# Designing a minibinder for a DNA-binding response regulator

The target was a DNA-binding response regulator, a type of protein used in bacterial two-component signalling. The site spanned helices, strands and loops, mixing nonpolar side chains with polar and charged ones.

Target sequence: MRILVVEDPPEWAETVSRHVAGLGHDVHTCGTLHDALDRIRREPPQILVSGAPLPDGDMLAHIAALHRAFPTMGIIVLTANVRITTQLQGMSDGADHYLIKPVQLPLLAVTLSALERRLVTASPAPPQPGDWTLDVESRQLRSAQGEQVSLTAKESIVMASLIQSPKFPISHKRLSQILGYPEVIYDKHRIDALLYRVRKKLATIHGTPMQIRNIYSEGSLLVLRDISVRLAARACPSRA

Starting minibinder, 71 residues: MRPYPITPQNVATVRQLLNFFTNDDVREFLRLSESEMVQKLYYALRTEFDPGDPRVQEVVALFEAEIRRRS

Predicted complex (target, then binder):
């Protein structure tokens, strides 16, 4: 794969590049956001591996635009902020992976291998043998077979948040923030009650293909069985 | 078992292994990793994650197999 590594300082960028080249990839490096964006515009890599922040800006601010301009480019972000690795993972206009710095080189190696497989075999839309869609505005969770579950506004927001965080638990404090509650009025029982109601509604679906699991000390996670679920396509007012 | 410090980085790494990788990828990660890293991540996995979760159980088994192979 043709890979652009964007990191600072130069010693770390060289270490990452040597490791990636040792895996058999064609690797180029640069140390700044401006240089990276110029290189991507001239010749987009198949995979971008970028630190955030960089000396001249933050690559995170550009990920949505890069994804839109280069939809087939794989994106891995290396960040010092652990919260970003849990908060941004799984967003449709975000990077494919967010890894914590200093990154373990074995983790980067298997991340590249997994991403390469997805890029080589990727379909823009997966097959839909049991696909579900959530429409947050209508508050309807629908199957391709016509099964429907009606959610309240808050239940729909919780469900959307879980759908956007596949395999990553969302803490109950984070769910409270997403629902718009001020931190001073955080109420664990309110969040637990909301999650309970969503679980009961999901349990009405034949075969129970969607479950909300509590991951101890990490929060709640949506678990899928033999189905996919996604948000309904719509314009996002905060995207350029 | 001697406790290792549990760091946010190690928890994040375990979460990545649980969520984004096949069993074959996790085996490769473990094969590439130094024994001290394997032990630190195993401790974080066993301490910070739900032992009743089927995916956690799968990855625990992969760690234990690699630890045994190296002994």
């Amino acid at each position: 794969m043709r890979i652009l590594v964007v990191e600072d300082p130069p010693e770390w960028a060289e270490t990452v590049s040597r490791h990636v080249a040792g895996l058999g990839h064609d690797v180029h490096t640069c140390g700044t956001l401006h240089d990276a964006l110029d290189r991507i515009r001239r010749e987009p890599p198949q995979i971008l591996v970028s630190g955030a922040p960089l000396p001249d800006g933050d690559m995170l601010a550009h990920i949505a635009a890069l994804h839109r301009a280069f939809p087939t480019m794989g994106i891995i972000v290396l960040t010092a902020n652990v919260r970003i690795t849990t908060q941004l993972q799984g967003m449709s206009d975000g990077a494919d992976h967010y890894l914590i710095k200093p990154v373990q080189l074995p983790l980067l190696a298997v991340t590249l291998s997994a991403l390469e497989r997805r890029l080589v075999t990727a379909s823009p839309a997966p097959p839909q043998p049991g696909d579900w869609t959530l429409d947050v505005e209508s508050r309807q969770l629908r199957s391709a077979q016509g099964e429907q579950v009606s959610l309240t506004a808050k239940e729909s927001i919780v469900m959307a948040s879980l759908i956007q965080s596949p395999k990553f638990p969302i803490s109950h404090k984070r769910l409270s923030q997403i629902l718009g509650y001020p931190e001073v009025i955080y109420d664990k029982h309110r969040i637990d009650a909301l999650l309970y109601r969503v679980r009961k509604k999901l349990a009405t679906i034949h075969g129970t293909p969607m479950q909300i699991r509590n991951i101890y000390s990490e929060g709640s996670l949506l678990v899928l069985r033999d189905i996919s679920v996604r948000l309904a396509a719509r314009a996002c007012p905060s995207r350029a | 078992m001697r406790p290792y410090p549990i760091t946010p980085q190690n928890v994040a790494t375990v979460r990545q292994l649980l969520n984004f990788f096949t069993n074959d990828d996790v085996r490769e990660f473990l094969r590439l990793s130094e024994s001290e890293m394997v032990q630190k991540l195993y401790y974080a996995l066993r301490t910070e994650f739900d032992p009743g979760d089927p995916r956690v159980q799968e990855v625990v088994a992969l760690f234990e197999a690699e630890i045994r192979r190296r002994s």

All structures and effects on binding were computed rather than measured. Each round altered the working design, the best binder up to that point. Every substitution was in the binder, and every residue numbered above 71 belongs to the target.

## Round 1

Alanine 12 was changed to tyrosine and aspartate 25 to isoleucine. Ala12, in helix 1, had grazed the target's Thr85 and Ile100; Asp25, in helix 2, had formed a salt bridge with Arg117.

The variant was predicted to bind worse and was dropped. Tyr12 rested on Val82, and Ile25 on Val110 and Ala114. Glu28 took over the salt bridge, but Phe21 lost contact with Val110 and Leu32 with Pro106, so the new packing may have come at the expense of the old.

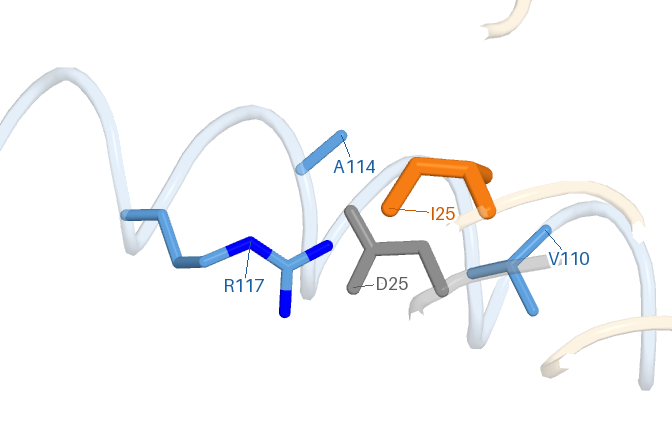
Aspartate 25 (gray) to isoleucine (orange), with target Val110, Ala114 and Arg117 in blue. The close-ups each come from a single predicted structure, whose polar contacts are dashed; the text follows the consensus of the predictions, so the two can differ.

## Round 2

Glutamine 16 was changed to leucine and phenylalanine 21 to lysine. Gln16, in helix 1, had hydrogen-bonded to the Tyr98 backbone; Phe21, in a loop, had covered Leu107, Val110, Thr111 and Ala114.

The predicted consequence for complex formation was a large loss. No reliable binding arrangement emerged. Removing a hydrogen bond and placing a charge against a mostly nonpolar patch could both have contributed.

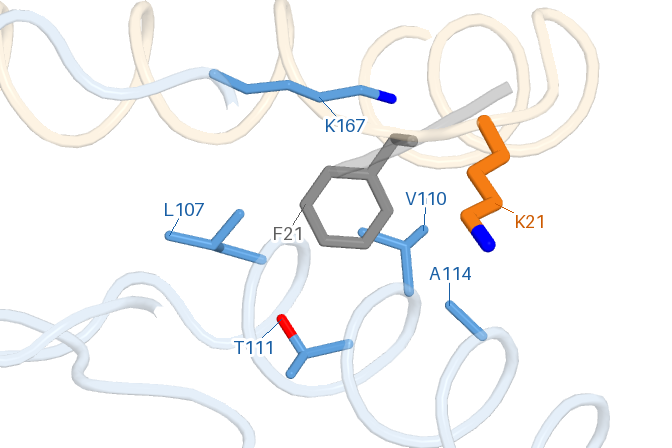
Phenylalanine 21 to lysine, overlaid on the earlier pose near target Leu107, Val110, Thr111 and Ala114.

## Round 3

Alanine 12, beside Thr85 and Ile100, was changed to glycine, and aspartate 25, the partner of Arg117, to lysine.

This variant showed a large loss in computed affinity. The binder shifted, and Lys25 hydrogen-bonded to Ser113 but lay near the positive Arg117. Repulsion was a likely cause, and glycine may also have loosened helix 1.

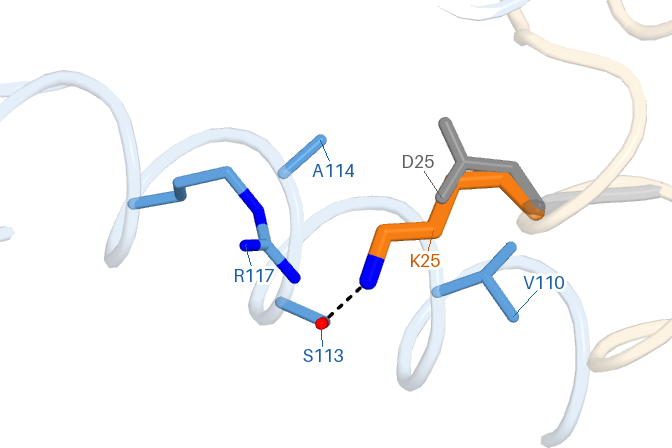
Aspartate 25 to lysine in the new pose, with target Ser113, Ala114 and Arg117.

## Round 4

In helix 1, asparagine 10 was changed to glycine and alanine 12 to lysine. Asn10 had brushed Gln104, and Ala12 had similarly light contacts.

The prediction was a regression from the working design. Gly10 made no lasting contact, while Lys12 lay against Val82 and Ile100, and Gln9 lost its contact with Ile100. Crowding by lysine or a more flexible helix could explain the result.

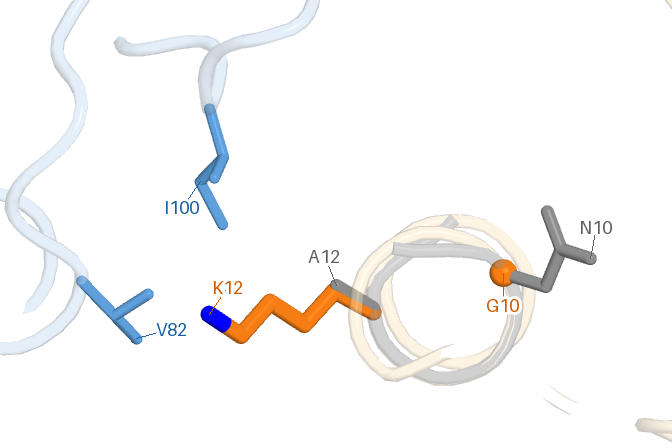
Alanine 12 to lysine and asparagine 10 to glycine in the new pose, with target Val82 and Ile100.

## Round 5

Proline 8 was changed to asparagine and phenylalanine 21 to leucine. Pro8, in helix 1, had rested on Val82, and Phe21 on the helical patch around Val110.

The variant was predicted to bind far better and became the working design. Asn8 still met Val82, while Leu21 kept only Val110. Gln16 left the Tyr98 backbone, hydrogen-bonded to His97 and Thr111, and lay against Leu107. The smaller leucine probably made room for Gln16, although neither substitution was tested alone.

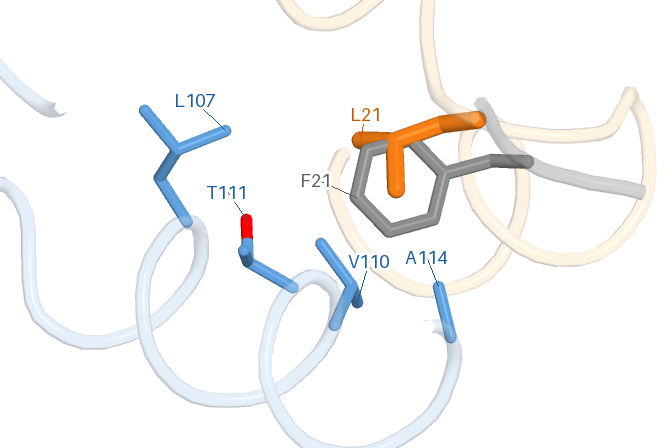
Phenylalanine 21 to leucine, with target Leu107, Val110, Thr111 and Ala114.

## Round 6

The substitutions were threonine 13 to serine, phenylalanine 20 to threonine, serine 33 to valine and arginine 55 to glutamate. Thr13, in helix 1, had hydrogen-bonded to Gln104 and pressed against it and Leu107. Among loop residues, Phe20 had contacted Gln89 and His97, and Ser33 had grazed Pro106. Arg55, in helix 4, had met Phe168.

Modelled complex formation suffered a large loss. Val33 settled on Pro106, but Ser13 kept only its hydrogen bond, Thr20 scarcely reached His97, and Glu55 disengaged. The Gln16–Thr111 bond and Leu21–Val110 contact also vanished, suggesting cumulative damage.

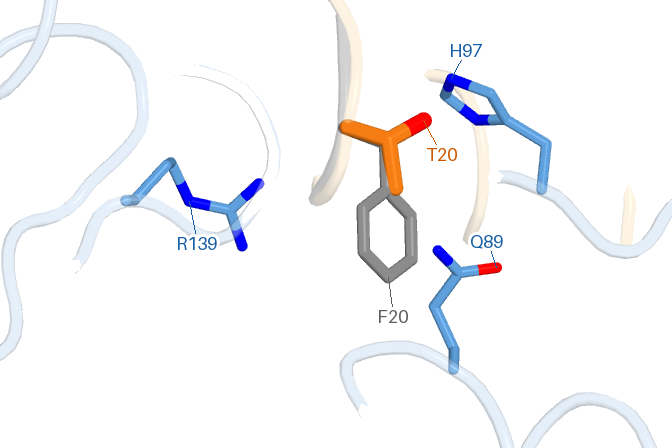
Phenylalanine 20 to threonine in the new pose, with target Gln89 and His97.

## Round 7

This round changed phenylalanine 20 to aspartate, leucine 21 to tyrosine, aspartate 25 to alanine and glutamate 28 to aspartate. Phe20 had touched Gln89 and His97, Leu21 and Glu28 had shared Val110, and Asp25 had paired with Arg117.

Computed affinity fell sharply. In a shifted pose, Asp20 bonded to the Lys167 backbone, Tyr21 bonded to Thr111, and Gln16 returned to Tyr98. Ala25 and Asp28 only skimmed Val110, so the new bonds probably failed to repay the lost packing and salt bridge.

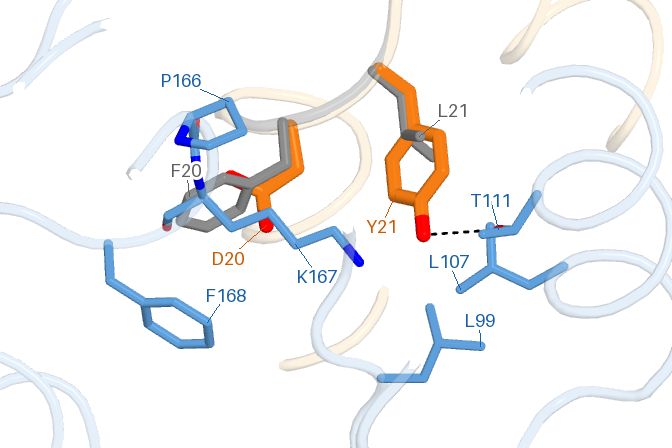
Leucine 21 to tyrosine and phenylalanine 20 to aspartate in the new pose, with target Leu107, Thr111 and Lys167.

## Round 8

The substitutions were asparagine 8 to proline, phenylalanine 20 to asparagine and, in helix 3, methionine 37 to glutamate and alanine 44 to valine. Asn8 had touched Val82, Phe20 both Gln89 and His97, and Met37 Gln104; Ala44 had no regular partner.

The variant was a predicted improvement on the working design and replaced it. The binder shifted, with Pro8 on Val82, Asn20 on His97 and Val44 still unengaged. Glu37 hydrogen-bonded to Gln104. A carboxylate suits that amide and may have helped, but its contribution was not isolated.

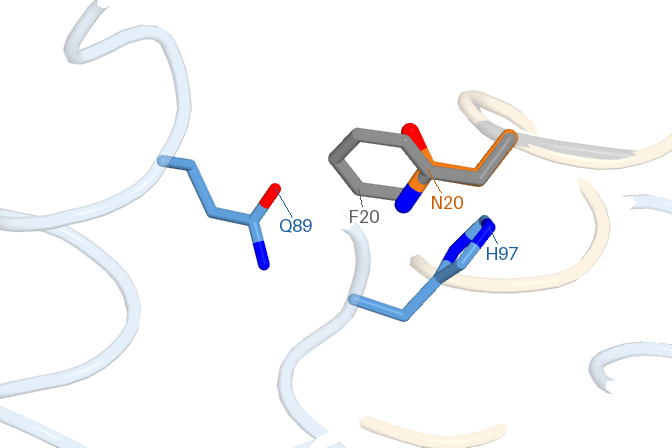
Phenylalanine 20 to asparagine in the new pose, with target Gln89 and His97.

## Round 9

Leucine 21, which had rested on Val110, was changed to isoleucine, and aspartate 24, unengaged in helix 2, to glutamate.

Expected to bind far worse, the variant was dropped. The binder moved, Glu24 found no partner, and Ile21 only brushed Val110 and Ala114. Isoleucine branches nearer the backbone than leucine, which may have spoiled the fit.

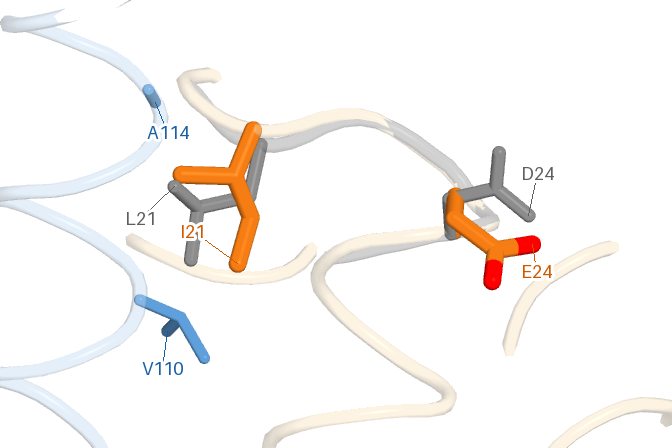
Leucine 21 to isoleucine and aspartate 24 to glutamate in the new pose, with target Val110 and Ala114.

## Round 10

This round changed glutamine 9 to serine, threonine 13 to tyrosine, asparagine 19 to serine and glutamate 37 to arginine. Gln9, in helix 1, had lain against Ile100 and Pro102 and bonded to the Pro102 backbone. Gln9, Thr13 and Glu37 had all hydrogen-bonded to Gln104; Asn19 had no lasting contact.

The result was a large loss in predicted complex formation. The binder could not be placed with confidence, plausibly because three partners of Gln104 were replaced at once.

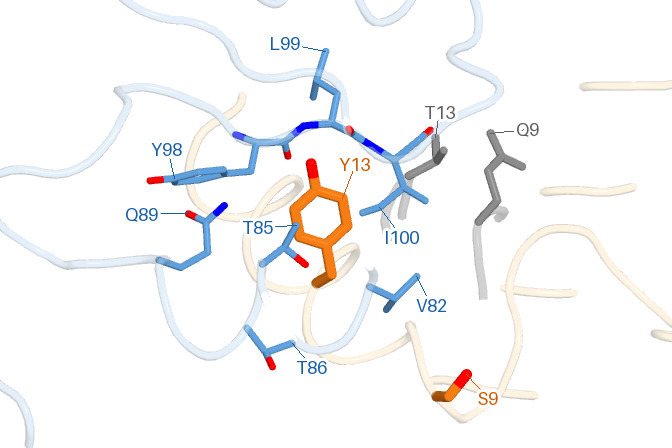
Glutamine 9 to serine and threonine 13 to tyrosine, overlaid on the earlier pose with target Val82, Tyr98, Leu99 and Ile100.

## Round 11

The substitutions were threonine 13 to isoleucine, asparagine 20 to phenylalanine, leucine 21 to tyrosine and asparagine 23 to proline. Thr13 had engaged Gln104 and Leu107, Asn20 had met His97, and Leu21 Val110. Asn23, in helix 2, had no regular partner.

Modelled affinity dropped steeply. The pose changed, Phe20 met Gln89, Tyr21 bonded to Thr111, and Gln16 again found Tyr98. Ile13, lacking a hydroxyl, hardly reached Gln104, and Gln9 lost its hydrogen bonds, suggesting a poorly anchored helix 1.

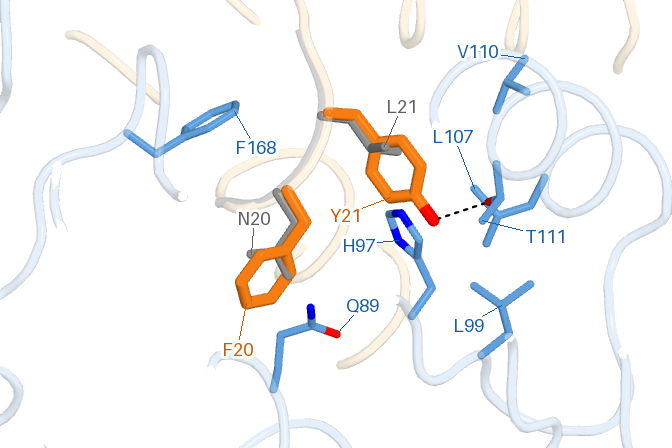
Leucine 21 to tyrosine and asparagine 20 to phenylalanine in the new pose, with target Gln89, Leu107, Val110 and Thr111.

## Round 12

Glutamine 9, aspartate 24 and aspartate 25 were each changed to tryptophan, and leucine 17 to methionine. Gln9 had bonded to Pro102 and Gln104, and Asp25 had paired with Arg117. Leu17, in helix 1, had grazed Leu107; Asp24 was unengaged.

The calculations showed a large regression from the working design. They yielded no dependable pose, so the cause was uncertain, though bulky rings were unlikely to reproduce those polar interactions.

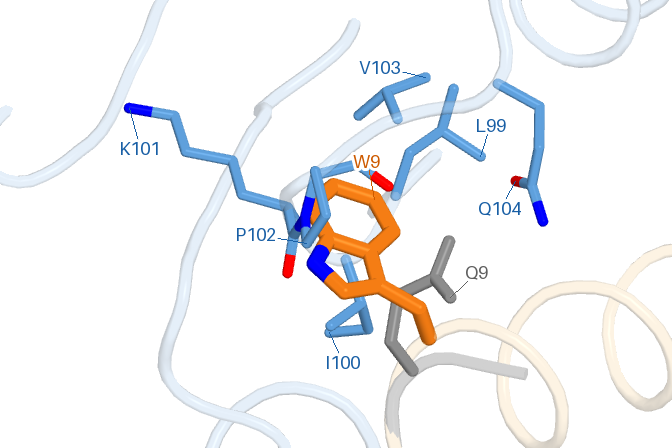
Glutamine 9 to tryptophan, overlaid on the earlier pose near target Ile100, Pro102 and Gln104.

## Round 13

This round changed glutamine 9 to aspartate, leucine 32 to isoleucine, serine 33 to phenylalanine and glutamate 37 to isoleucine. Gln9 and Glu37 had bonded to Gln104. Leu32, in helix 2, had rested on Pro106, which Ser33 brushed.

The variant was discarded, with far worse predicted binding. Its position on the target was unresolved. Aspartate lacks glutamine's reach and donor group, and isoleucine's side chain cannot hydrogen-bond, so the network around Gln104 may have failed.

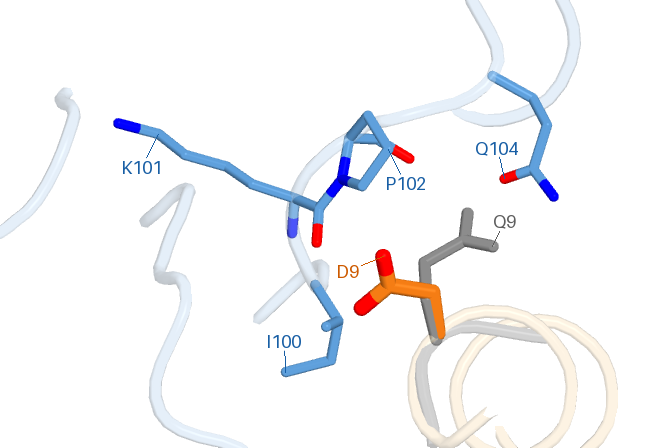
Glutamine 9 to aspartate, overlaid on the earlier pose near target Ile100, Pro102 and Gln104.

## Round 14

Asparagine 20, which had touched His97, was changed to phenylalanine, and the unengaged asparagine 23 to aspartate.

Predicted complex formation was about the same, and the working design was retained. The binder shifted, Phe20 reached Gln89 as well as His97, and Asp23 found no partner. The ring's extra contact apparently offered little.

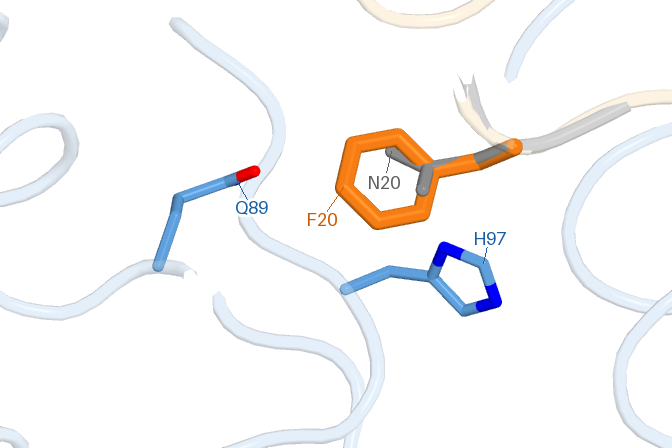
Asparagine 20 to phenylalanine in the new pose, with target Gln89 and His97.

## Round 15

In helix 2, aspartate 25 was changed to glutamate and phenylalanine 29 to tryptophan. Asp25 had paired with Arg117, and Phe29 had nestled against Pro106, Leu107 and Val110.

The variant showed a large loss in predicted affinity. No convincing complex emerged. Both substitutions preserved chemical class while adding size, suggesting that at least one position had little room to spare.

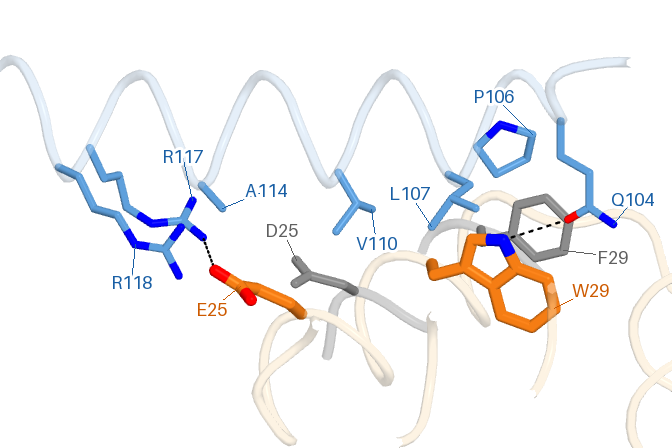
Phenylalanine 29 to tryptophan and aspartate 25 to glutamate, with target Pro106, Leu107, Val110 and Arg117.

## Round 16

Proline 8, on Val82, was changed to isoleucine, and leucine 21, on Val110, to phenylalanine.

Computed binding fell far below that of the working design. In a shifted pose, Ile8 kept Val82 and Phe21 covered Leu107, Val110 and Thr111. Gln16 surrendered His97, Leu107 and Thr111 for the Tyr98 backbone. This reversal of round 5 supported the inference that a ring at position 21 competed with Gln16.

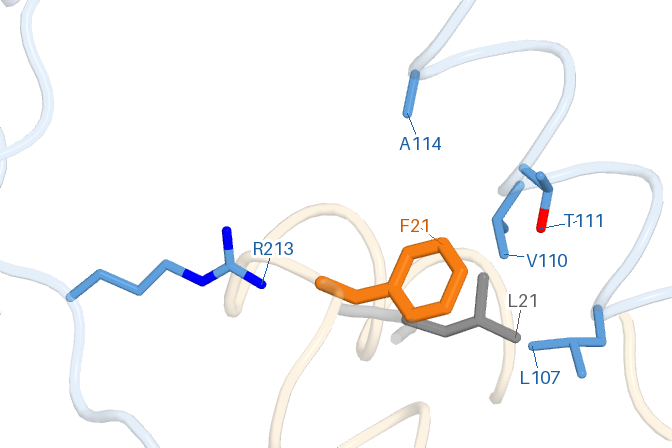
Leucine 21 to phenylalanine, with target Leu107, Val110, Thr111 and Ala114.

## Round 17

The substitutions were leucine 21 to glutamate, arginine 27 to glutamine, glutamate 28 to asparagine and glutamate 58 to lysine. Leu21 and Glu28 had touched Val110; Arg27 in helix 2 and Glu58 in helix 4 had no lasting contacts.

The variant was predicted to bind far worse and was dropped. The binder moved, and among the new residues only Asn28 found a partner, Phe168. The Gln16–Thr111 bond disappeared. A charged residue 21 was probably ill suited to the nonpolar Val110.

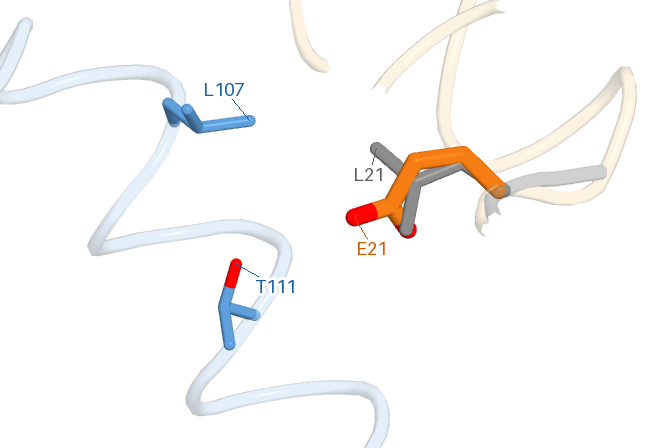
Leucine 21 to glutamate in the new pose, with target Leu107 and Thr111.

## Round 18

Leucine 21, on Val110, was changed to alanine, and the unengaged glutamate 58 to glycine.

The modelled effect on complex formation was a large loss. Neither new residue held the target, and the binder shifted, bringing Leu17 onto Leu107 but breaking the Gln16–Thr111 bond. Alanine was probably too short, though glycine may also have weakened helix 4.

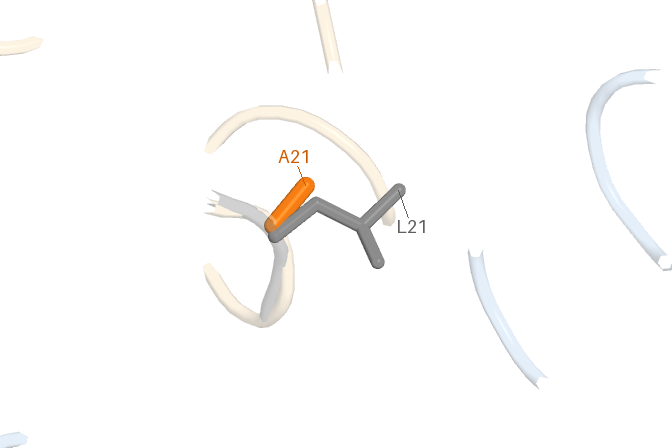
Leucine 21 to alanine in the new pose, with no target residue near enough to draw.

## The final design and the target's preferences

The best design came from round 8 and was predicted to bind far better than the start, with a confidently modelled interface. It carried phenylalanine 20 to asparagine, phenylalanine 21 to leucine, methionine 37 to glutamate and alanine 44 to valine.

Final sequence: MRPYPITPQNVATVRQLLNNLTNDDVREFLRLSESEEVQKLYYVLRTEFDPGDPRVQEVVALFEAEIRRRS

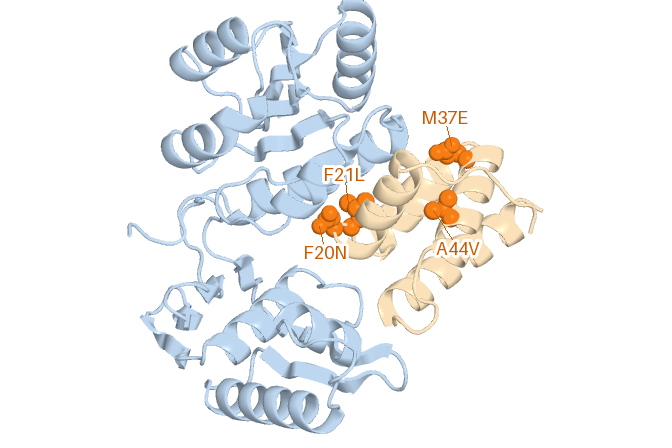
The final complex, with the target pale blue, the binder pale orange and side chains that differ from the start as orange spheres.

The predictions favored polar binder residues of the right reach: Gln9, Thr13 and Glu37 around the target's Gln104, and Gln16 between His97 and Thr111. Beside these, Pro8 rested on Val82, Ala12 on Ile100, and Glu28, Phe29 and Leu32 on the surface formed by Pro106, Leu107 and Val110. Acidic Asp25 complemented Arg117, and position 20 accepted asparagine or phenylalanine against His97. Position 21 favored leucine, apparently long enough to reach Val110 without crowding Gln16.

The predictions disfavored variants with aromatic, charged, very small or beta-branched residues at 21, replacements for Gln9, Thr13 or Asp25, a larger ring at 29, or glycine in the helices. Because substitutions always came in groups, these preferences remain inferences.